# Reading a nanobody interface against a Xanthomonas DUF6984 protein

The target, a DUF6984 family protein from Xanthomonas campestris or possibly one domain of it: MNMRALYEFEKNLIDRVAESISGEAGVQLRLDARAASAVDCYSDYSKVSFIIDGYERPLYRGQRQFPAEIRAFDSDEEELTLNLYGDSNGRLFELEVIRWGGGQVISPRWDSLSIF

The starting nanobody (VHH): DVQLVESGGGLVQAGGSLRVSCAASGRTSSLLAMGWFRQAPGKEREFVAAIRLRGGFTYYADSVKGRFTISRDSAKNTVYLQMNSLKPEDTAVYYCAAMEIGKGRNGSLTDSYNYWGQGTQVTVSS

Predicted starting complex, target first:
């Protein structure tokens, strides 16, 4: 398992999502991002798992999308949807990148990122 | 598991319209999205349209934008593809497909979409 620091675009994305969440859940998501390391699950950028320092993640009981709709474009101009997930405790868990027509994620243009 | 059953395929003249349906049953609460692919003889299966089950956002292949509309009846767990201004080039087997939350997506169509129907034939005559 190769852990890495979060990329700046990952930190910015999570911060923007957290900003749209009122109350303690948004605060927790920001704290989680500060304490997190990332694991790239595949050779393309289709899934990133997060590990939060000091947090013993419970056994998997599902994941819930944080309430944000995230769009970007890949380098070939295909539309990407990003989903940021929390675990059963609402703690930062996974970032997923979807190409709707299938195929590997190539190289997302992070300056194209939109959050609704 | 999730089962997908298509219906509504058939023969239609060029310029005409046809609506295909996909009913989902089983463990459907775990689904992120449903969509349509198509495959003409001798060609690779290609993306047509998808709809997110939460929020209702839709996505279309460029070749069908403005002519096809994907929609959903959440009460019946059913997704529709309304196909207007049909062309002979739209002739294909149309497959319903679904994505499940939390599954891996390793770039192949099978890995990207977790469930598939058996397909329904759409034939557009000139």
């Amino acid at each position: 398992m190769n852990m890495r620091a979060l990329y700046e675009f990952e930190k910015n994305l999570i911060d923007r999502v957290a900003e749209s969440i009122s109350g303690e859940a948004g605060v927790q998501l920001r704290l989680d991002a500060r304490a997190a390391s990332a694991v790239d699950c595949y050779s393309d950028y289709s899934k990133v798992s997060f590990i939060i320092d000091g947090y013993e993640r419970p056994l998997y009981r599902g994941q819930r999308q944080f309430p944000a709709e995230i769009r970007a474009f890949d380098s070939d101009e295909e539309e990407l949807t990003l989903n940021l997930y929390g675990d059963s405790n609402g703690r930062l868990f996974e970032l997923e990148v979807i190409r709707w027509g299938g195929g590997q994620v190539i190289s997302p243009r992070w300056d194209s990122l939109s959050i609704f | 598991d999730v089962q997908l059953v298509e219906s509504g395929g058939g023969l239609v003249q060029a310029g005409g319209s046809l609506r295909v349906s996909c009913a989902a049953s089983g463990r459907t609460s775990s689904l992120l999205a449903m969509g349509w692919f198509r495959q003409a003889p001798g060609k690779e299966r290609e993306f047509v349209a998808a709809i997110r089950l939460r929020g209702g956002f839709t996505y279309y292949a460029d070749s069908v934008k403005g002519r096809f509309t994907i929609s959903r009846d959440s009460a019946k767990n059913t997704v529709y593809l309304q196909m207007n201004s049909l062309k002979p080039e739209d002739t294909a087997v149309y497959y319903c497909a679904a994505m499940e939350i939390g599954k891996g997506r390793n770039g192949s169509l099978t890995d990207s979409y977790n469930y598939w129907g058996q397909g329904t034939q759409v034939t557009v005559s000139s």

Every structure and binding effect here comes from calculation, and none is measured. Numbering runs sequentially along each chain, without an antibody scheme.

## The site

The target presents several strands and their neighboring loops. Its loop residue Trp100 meets the binder's Ala33 in CDR1, Phe47 in the framework, Ala50, Arg52 and Tyr59 in CDR2, and Met99 in CDR3. CDR2 also reaches target Glu69, Glu79 and Thr81, while CDR3 extends toward target Tyr42, Tyr85 and Glu96.

Each candidate carries swaps in the binder and is compared with the parent, the best design so far.

## Isoleucine 101 to leucine, serine 108 to arginine, aspartate 111 to glutamate

This CDR3 candidate is predicted to bind much worse. In the parent, Ile101 rests against target Gln63 and Tyr85, while Ser108 and Asp111 have no lasting partners. Leucine branches farther from the backbone and may fit differently, but the candidate has no reliable placement to inspect. The starting design remains the parent.

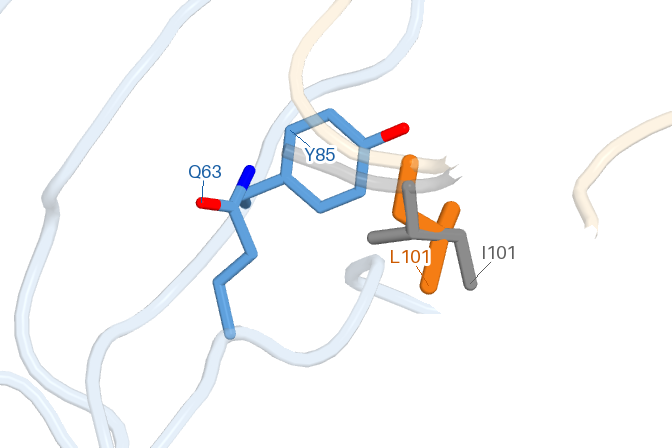
Isoleucine 101 to leucine, overlaid on the parent's pose near target Gln63 and Tyr85, with the old side chain gray, the new one orange and target residues blue. The close-ups each come from a single predicted structure, whose polar contacts are dashed; some don't hold up in repeat predictions, and the text doesn't count them.

## Glycine 102 to alanine, glycine 104 to proline, leucine 109 to aspartate

Predicted binding is sharply reduced. All three CDR3 residues only graze the target in the parent, both glycines near its Lys47. Glycine permits backbone angles that alanine and especially proline resist, so the loop may lose its shape. No dependable pose emerges.

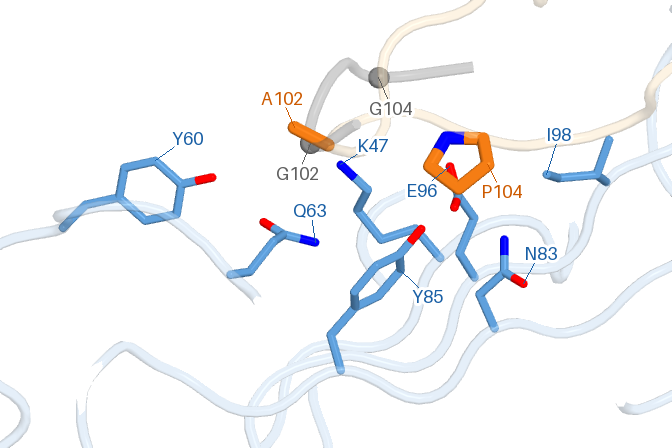
Glycine 102 to alanine and glycine 104 to proline, overlaid on the parent's pose near target Lys47, Tyr60 and Gln63.

## Isoleucine 101 to leucine, arginine 105 to leucine, glycine 107 to serine

The calculation strongly disfavors this combination. In the parent's CDR3, Arg105 forms a salt bridge with target Glu96, and Gly107 hydrogen-bonds to target Gly103, backbone to backbone. Leucine cannot supply the charge, and serine may restrict the backbone. With Ile101 also changed and the placement uncertain, the cause stays open.

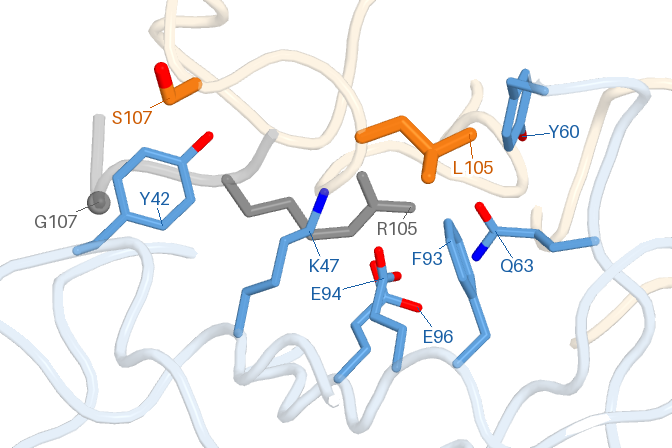
Arginine 105 to leucine and glycine 107 to serine, overlaid on the parent's pose near target Tyr42, Lys47 and Glu96.

## Lysine 103 to valine, arginine 105 to lysine

This pair is predicted to bind far worse. The parent's Lys103 and Arg105 use their backbones to hydrogen-bond with target Lys47 and Ser46, respectively, and the candidate does not dock convincingly. Keeping a positive charge at 105 is not enough here, although the branched valine could equally be responsible.

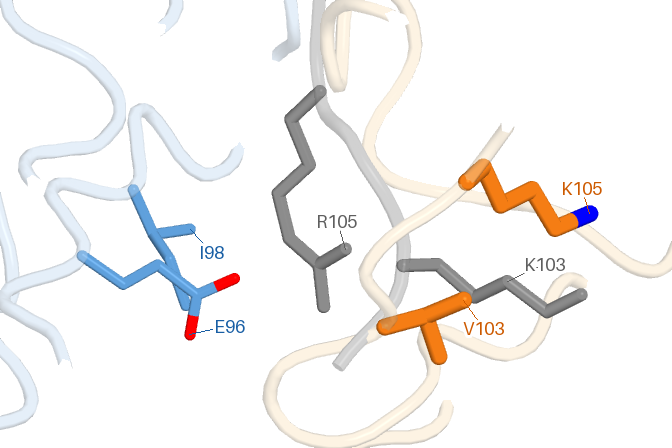
Lysine 103 to valine and arginine 105 to lysine, overlaid on the parent's pose near target Glu96 and Ile98.

## Arginine 105 to isoleucine, tyrosine 113 to tryptophan

Predicted binding falls steeply. Isoleucine cannot pair with target Glu96, and tryptophan lacks the hydroxyl of Tyr113, a CDR3 residue that hydrogen-bonds to the backbone of target Trp100. Either change might explain why no clear pose is found.

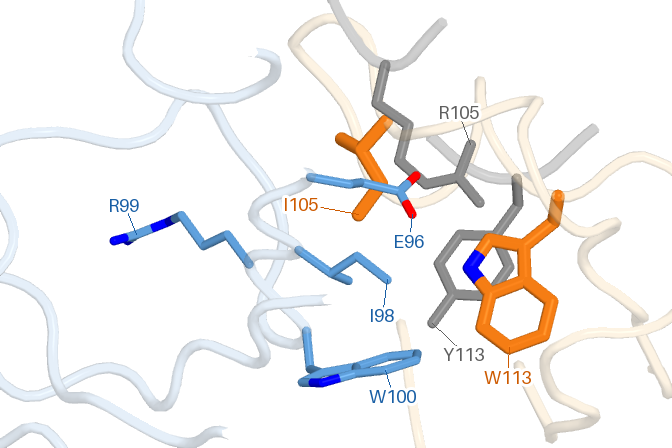
Arginine 105 to isoleucine and tyrosine 113 to tryptophan, with target Glu96, Ile98 and Trp100.

## Arginine 52 to isoleucine, phenylalanine 57 to tyrosine

These CDR2 swaps are heavily disfavored by the calculation. The parent's Arg52 hydrogen-bonds to target Gln65 and Asn83 and forms a salt bridge with Glu69, which Phe57 also touches. Isoleucine offers none of that polar chemistry and seems the likelier cause, but the new contacts cannot be trusted.

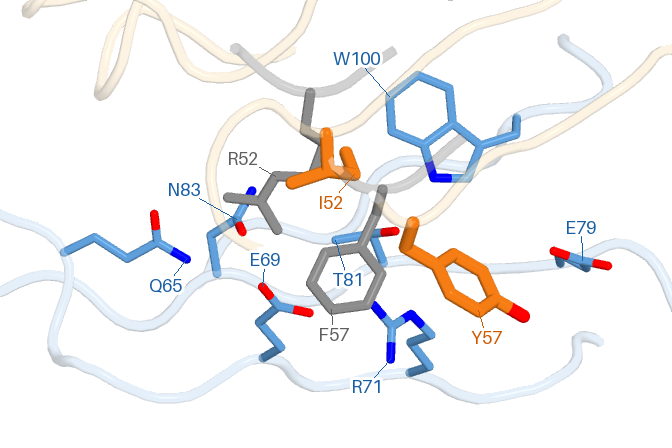
Arginine 52 to isoleucine and phenylalanine 57 to tyrosine, with target Gln65, Glu69, Asn83 and Trp100.

## Phenylalanine 57 to leucine, isoleucine 101 to leucine, arginine 105 to tyrosine

The candidate is predicted to bind much worse. It removes the ring beside target Glu69, reshapes the side chain against Tyr85 and drops the charge facing Glu96. Disturbing both CDR2 and CDR3 may be why it has no settled position.

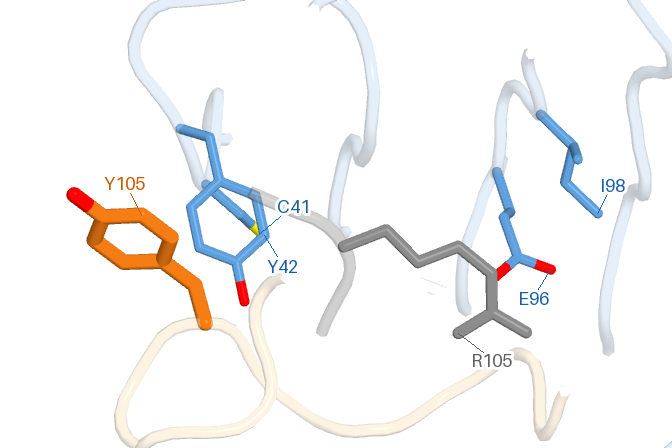
Arginine 105 to tyrosine, overlaid on the parent's pose near target Tyr42, Glu96 and Ile98.

## Phenylalanine 57 to serine, asparagine 106 to phenylalanine

Predicted binding is greatly reduced. Serine would cover less of target Glu69, while phenylalanine adds bulk where CDR3's Asn106 lies against target Tyr42. Two aromatic rings can stack, but no trustworthy pose supports that here.

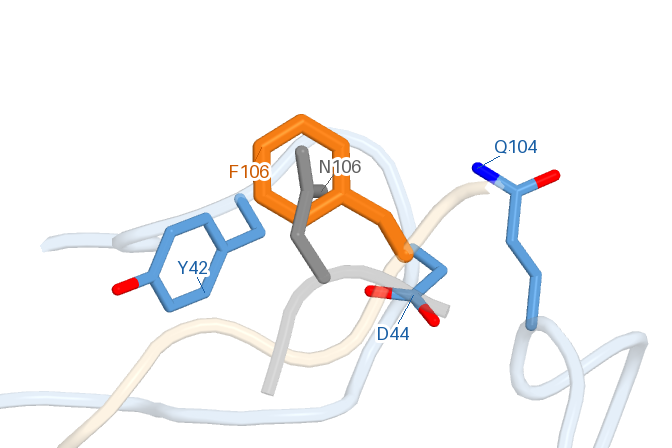
Asparagine 106 to phenylalanine, with target Tyr42, Asp44 and Gln104.

## Glycine 104 to leucine, arginine 105 to methionine

The calculation strongly disfavors these neighboring swaps. Leucine puts a large side chain where the parent's loop skims target Tyr42 and Lys47. Methionine keeps much of arginine's reach but has no charge for target Glu96. The binder cannot be placed reliably, so crowding and charge loss both remain possible causes.

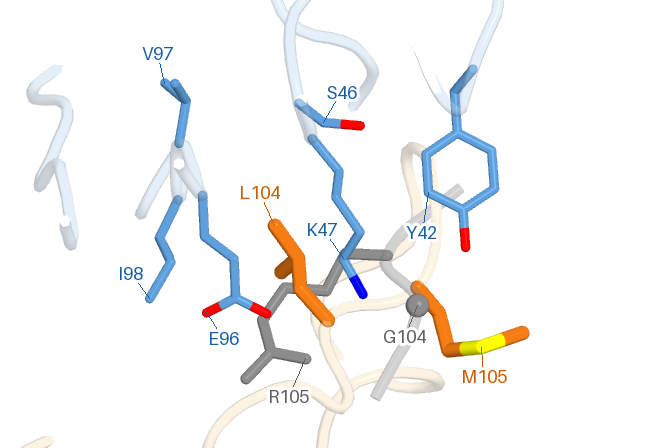
Glycine 104 to leucine and arginine 105 to methionine, with target Tyr42, Lys47 and Glu96.

## Alanine 50 to proline, tyrosine 59 to lysine, serine 112 to leucine

This candidate is predicted to bind far worse. Pro50 still touches target Trp100, and Leu112 in CDR3 finds target Ile98. Lys59 gains a salt bridge with target Glu78 but gives up tyrosine's contacts with Glu79, Thr81 and Trp100.

Elsewhere, the binder's Phe57 moves from target Glu69 toward Glu79 and Trp100, and its Lys103 and Arg105 lose their backbone hydrogen bonds. The gains apparently do not repay these losses.

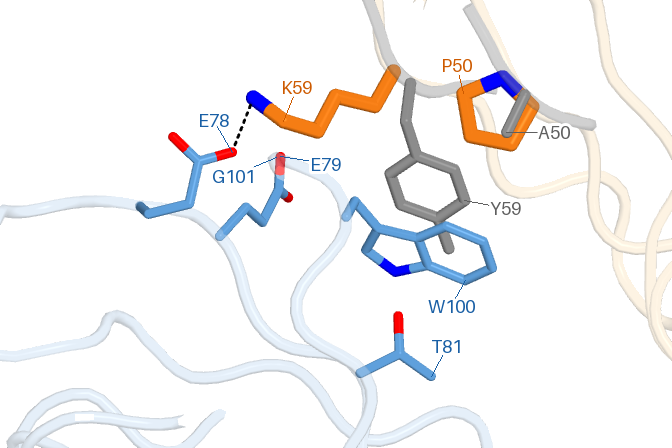
Alanine 50 to proline and tyrosine 59 to lysine, with target Glu78, Glu79, Thr81 and Trp100.

## Arginine 52 to glutamine, leucine 109 to phenylalanine

Predicted binding drops sharply, leaving no credible pose. Glutamine can hydrogen-bond, but it is shorter than arginine and cannot form the salt bridge with target Glu69. Phenylalanine also enlarges a residue that only brushes target Gly101 and Gly102, so either swap could matter.

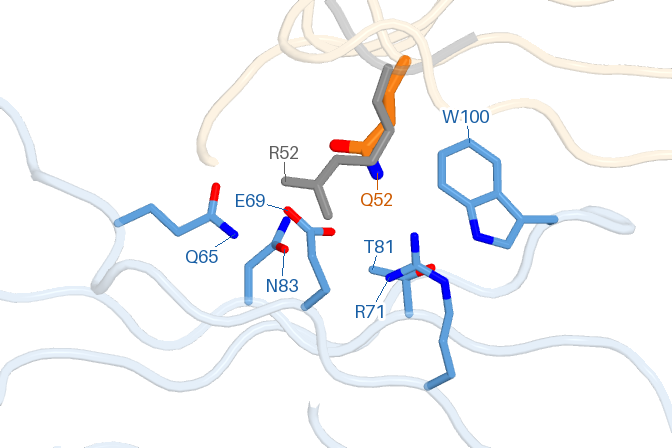
Arginine 52 to glutamine, with target Gln65, Glu69, Asn83 and Trp100.

## Serine 108 to arginine, threonine 110 to alanine, aspartate 111 to glutamate

This candidate is predicted to bind better and becomes the parent, carrying all three swaps forward. None of the old residues has a steady target contact. Arg108 now hydrogen-bonds to the backbone of target Trp100 and lies along Trp100 and Gly101, a good use of a long side chain with a polar tip. Ala110 and Glu111 remain unengaged.

The pose shifts too. The binder's Arg52 loses its bond to target Gln65 and meets Thr81, Tyr59 bonds to Glu79, and the Gly102 backbone bonds to Lys47. Binder Ala33 leaves target Trp100, and Phe47 leaves target Gly101.

Arg108 is the plausible contributor, but it is not isolated. Arg108 and Glu111 also appear in the first candidate, so Leu101 may be harmful there, or Ala110 may be needed here.

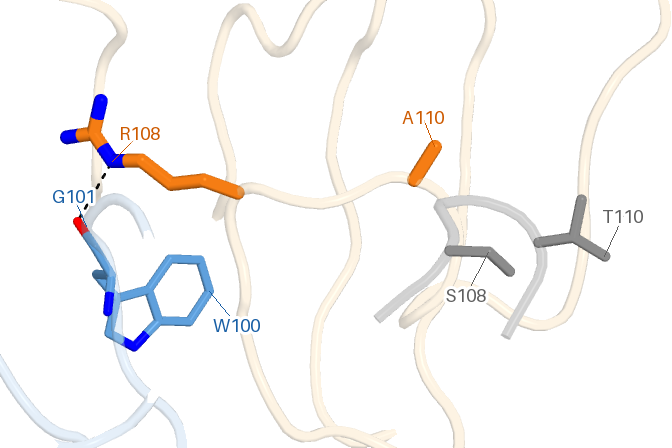
Serine 108 to arginine and threonine 110 to alanine near target Trp100 and Gly101, with the old binder overlaid on the new pose.

## Arginine 52 to lysine, glycine 107 to isoleucine

Against the new parent, predicted binding is much reduced. Lysine keeps the charge but may not reproduce Arg52's fit between target Glu69 and Thr81. Gly107 now pairs with the backbone of target Arg99, an approach that isoleucine could obstruct. The pose is too uncertain to distinguish these ideas.

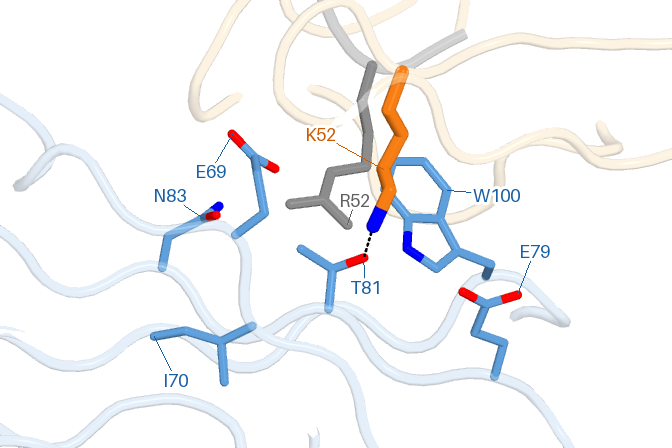
Arginine 52 to lysine, with target Glu69, Thr81 and Trp100.

## Tyrosine 59 to histidine, asparagine 114 to serine

The calculation favors this pair, and both swaps pass into the next parent. His59 keeps a ring against target Glu79 and Trp100, though tyrosine's hydrogen bonds to Glu79 and Thr81 disappear. Position 114 in CDR3 has no steady contact before or after.

Nearby, the binder's Arg54 gains contact with target Pro67, and Phe57 with Glu69. A smaller ring may let CDR2 settle more closely, although an indirect effect of Ser114 is possible.

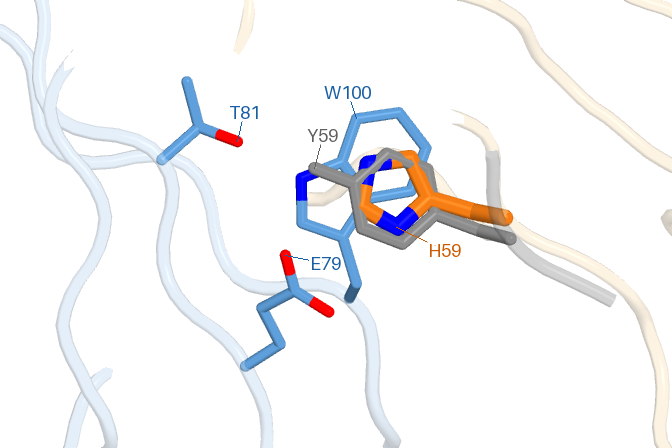
Tyrosine 59 to histidine, with target Glu79, Thr81 and Trp100.

## Arginine 54 to lysine, glycine 104 to serine

This candidate is predicted to bind much worse. The parent's Arg54, in CDR2, hydrogen-bonds to the backbone of target Gln65, rests on Pro67 and forms a salt bridge with Glu69. Lys54 makes only glancing contact. Ser104 keeps glycine's backbone bond to target Glu96 and adds contact with Ile98. The loss therefore seems to lie at 54, where arginine's broad tip can serve several partners.

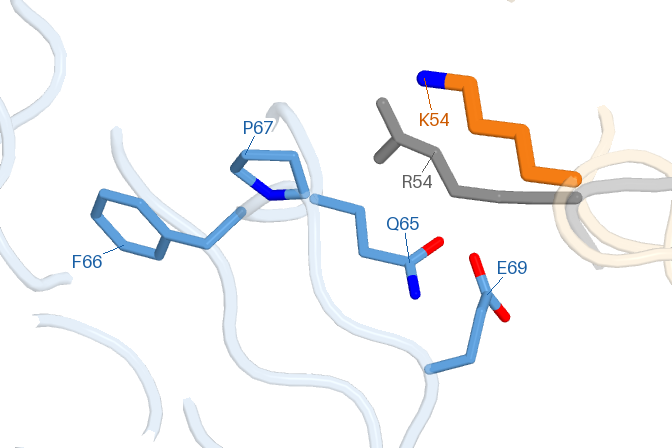
Arginine 54 to lysine, with target Gln65, Pro67 and Glu69.

## Arginine 54 to serine, lysine 103 to valine, arginine 105 to leucine

The calculation disfavors this set by a wide margin. Ser54 retains just a hydrogen bond to target Glu69, while Val103 preserves the backbone bond to target Glu96. In this parent, Arg105 lies against target Tyr42, forms a salt bridge with Asp44, and hydrogen-bonds to Ser46 and the Arg99 backbone. Leu105 loses all of this and merely grazes Ile98.

Binder Phe57 also leaves target Glu69, while His59 gains a bond to Trp100. Losing the two arginines probably dominates.

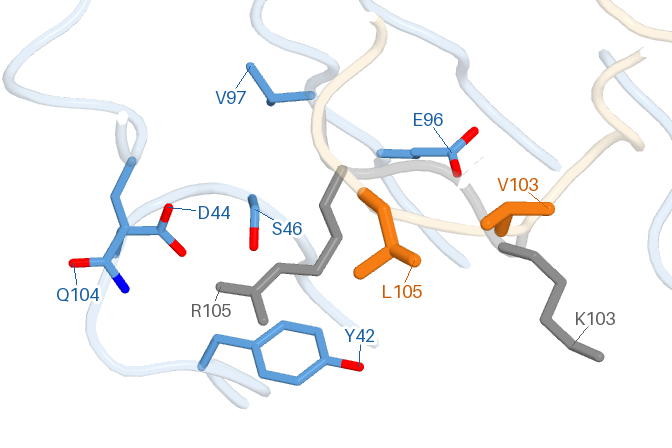
Lysine 103 to valine and arginine 105 to leucine, with target Tyr42, Asp44, Ser46 and Glu96.

## Glycine 102 to asparagine, arginine 108 to asparagine

Predicted binding is far poorer, and the binder adopts a different pose. Asn102 touches target Tyr42 in place of glycine's backbone bond to Lys47. Asn108 bonds through its backbone to target Gln104 and loses arginine's hold on Trp100 and Gly101. This fits a role for a long side chain at 108, though either swap could drive the move.

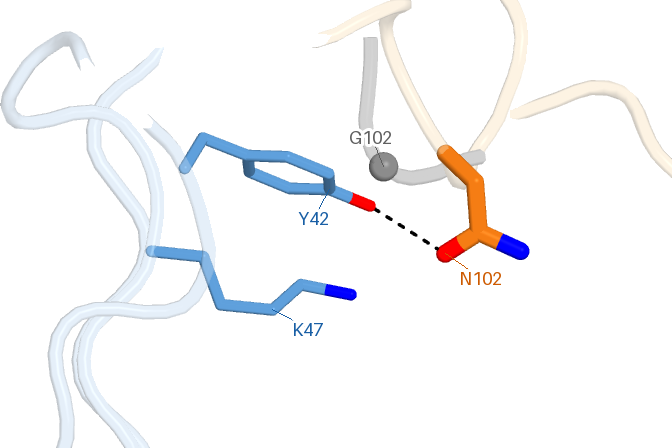
Glycine 102 to asparagine near target Tyr42 and Lys47, with the old binder overlaid on the new pose.

## Arginine 52 to histidine, arginine 105 to valine, asparagine 106 to glutamine

This candidate is predicted to bind worse. His52 keeps the contact with target Thr81. Val105 keeps the backbone pairing with target Arg99 but loses Tyr42, Asp44 and Ser46. Gln106 touches target Gly103 without asparagine's hydrogen bonds to the Gly101 and Gly103 backbones.

Binder Phe57 gains target Arg71, and His59 trades its close fit against Glu79 for hydrogen bonds to Glu79 and Trp100. These gains seem insufficient to offset the CDR3 losses.

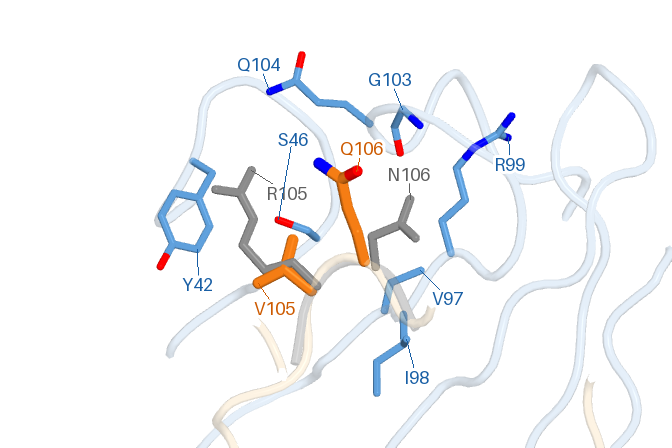
Arginine 105 to valine and asparagine 106 to glutamine, with target Tyr42, Ser46, Arg99 and Gly103.

## The resulting design

The best design overall carries tyrosine 59 to histidine, serine 108 to arginine, threonine 110 to alanine, aspartate 111 to glutamate and asparagine 114 to serine. It is predicted to bind far better than the start, with a confidently modelled interface.

Its sequence: DVQLVESGGGLVQAGGSLRVSCAASGRTSSLLAMGWFRQAPGKEREFVAAIRLRGGFTHYADSVKGRFTISRDSAKNTVYLQMNSLKPEDTAVYYCAAMEIGKGRNGRLAESYSYWGQGTQVTVSS

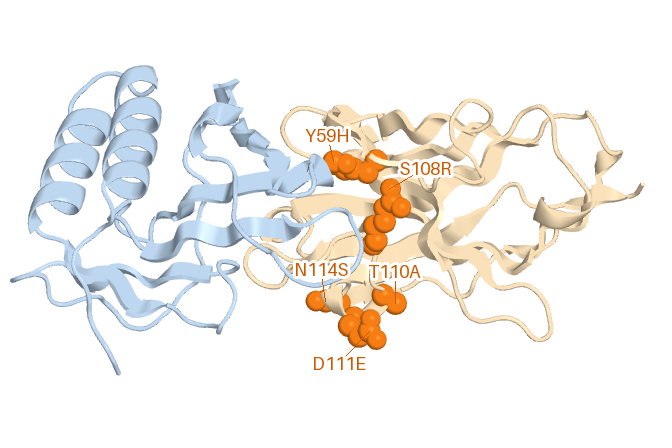
The whole final complex, with the target pale blue, the binder pale orange and side chains that differ from the start as orange spheres.

## What this target wants from a binder

The predictions favor surrounding target Trp100 with the binder's Phe47, a small Ala50, a compact ring at 59 and a long, hydrogen-bonding Arg108. They favor arginine at 54 for target Gln65, Pro67 and Glu69, and at 105 for target Tyr42, Asp44 and Ser46. Binder Arg52 against Thr81, Phe57 against Glu69 and Phe116, and Ile101 against Gln63 and Tyr85 complete the main side-chain contacts.

Much of CDR3's modelled grip involves backbone. Binder Gly102 bonds to target Lys47, Lys103 and Gly104 to Glu96, and Arg105 and Gly107 to Arg99, while Asn106 reaches the backbones of target Gly101 and Gly103.

The calculations argue against adding bulk or rigidity at the CDR3 glycines, putting leucine at 101, or replacing arginine at 52, 54 or 105, even with lysine. Because every candidate changes several residues, these preferences are inferences from combinations.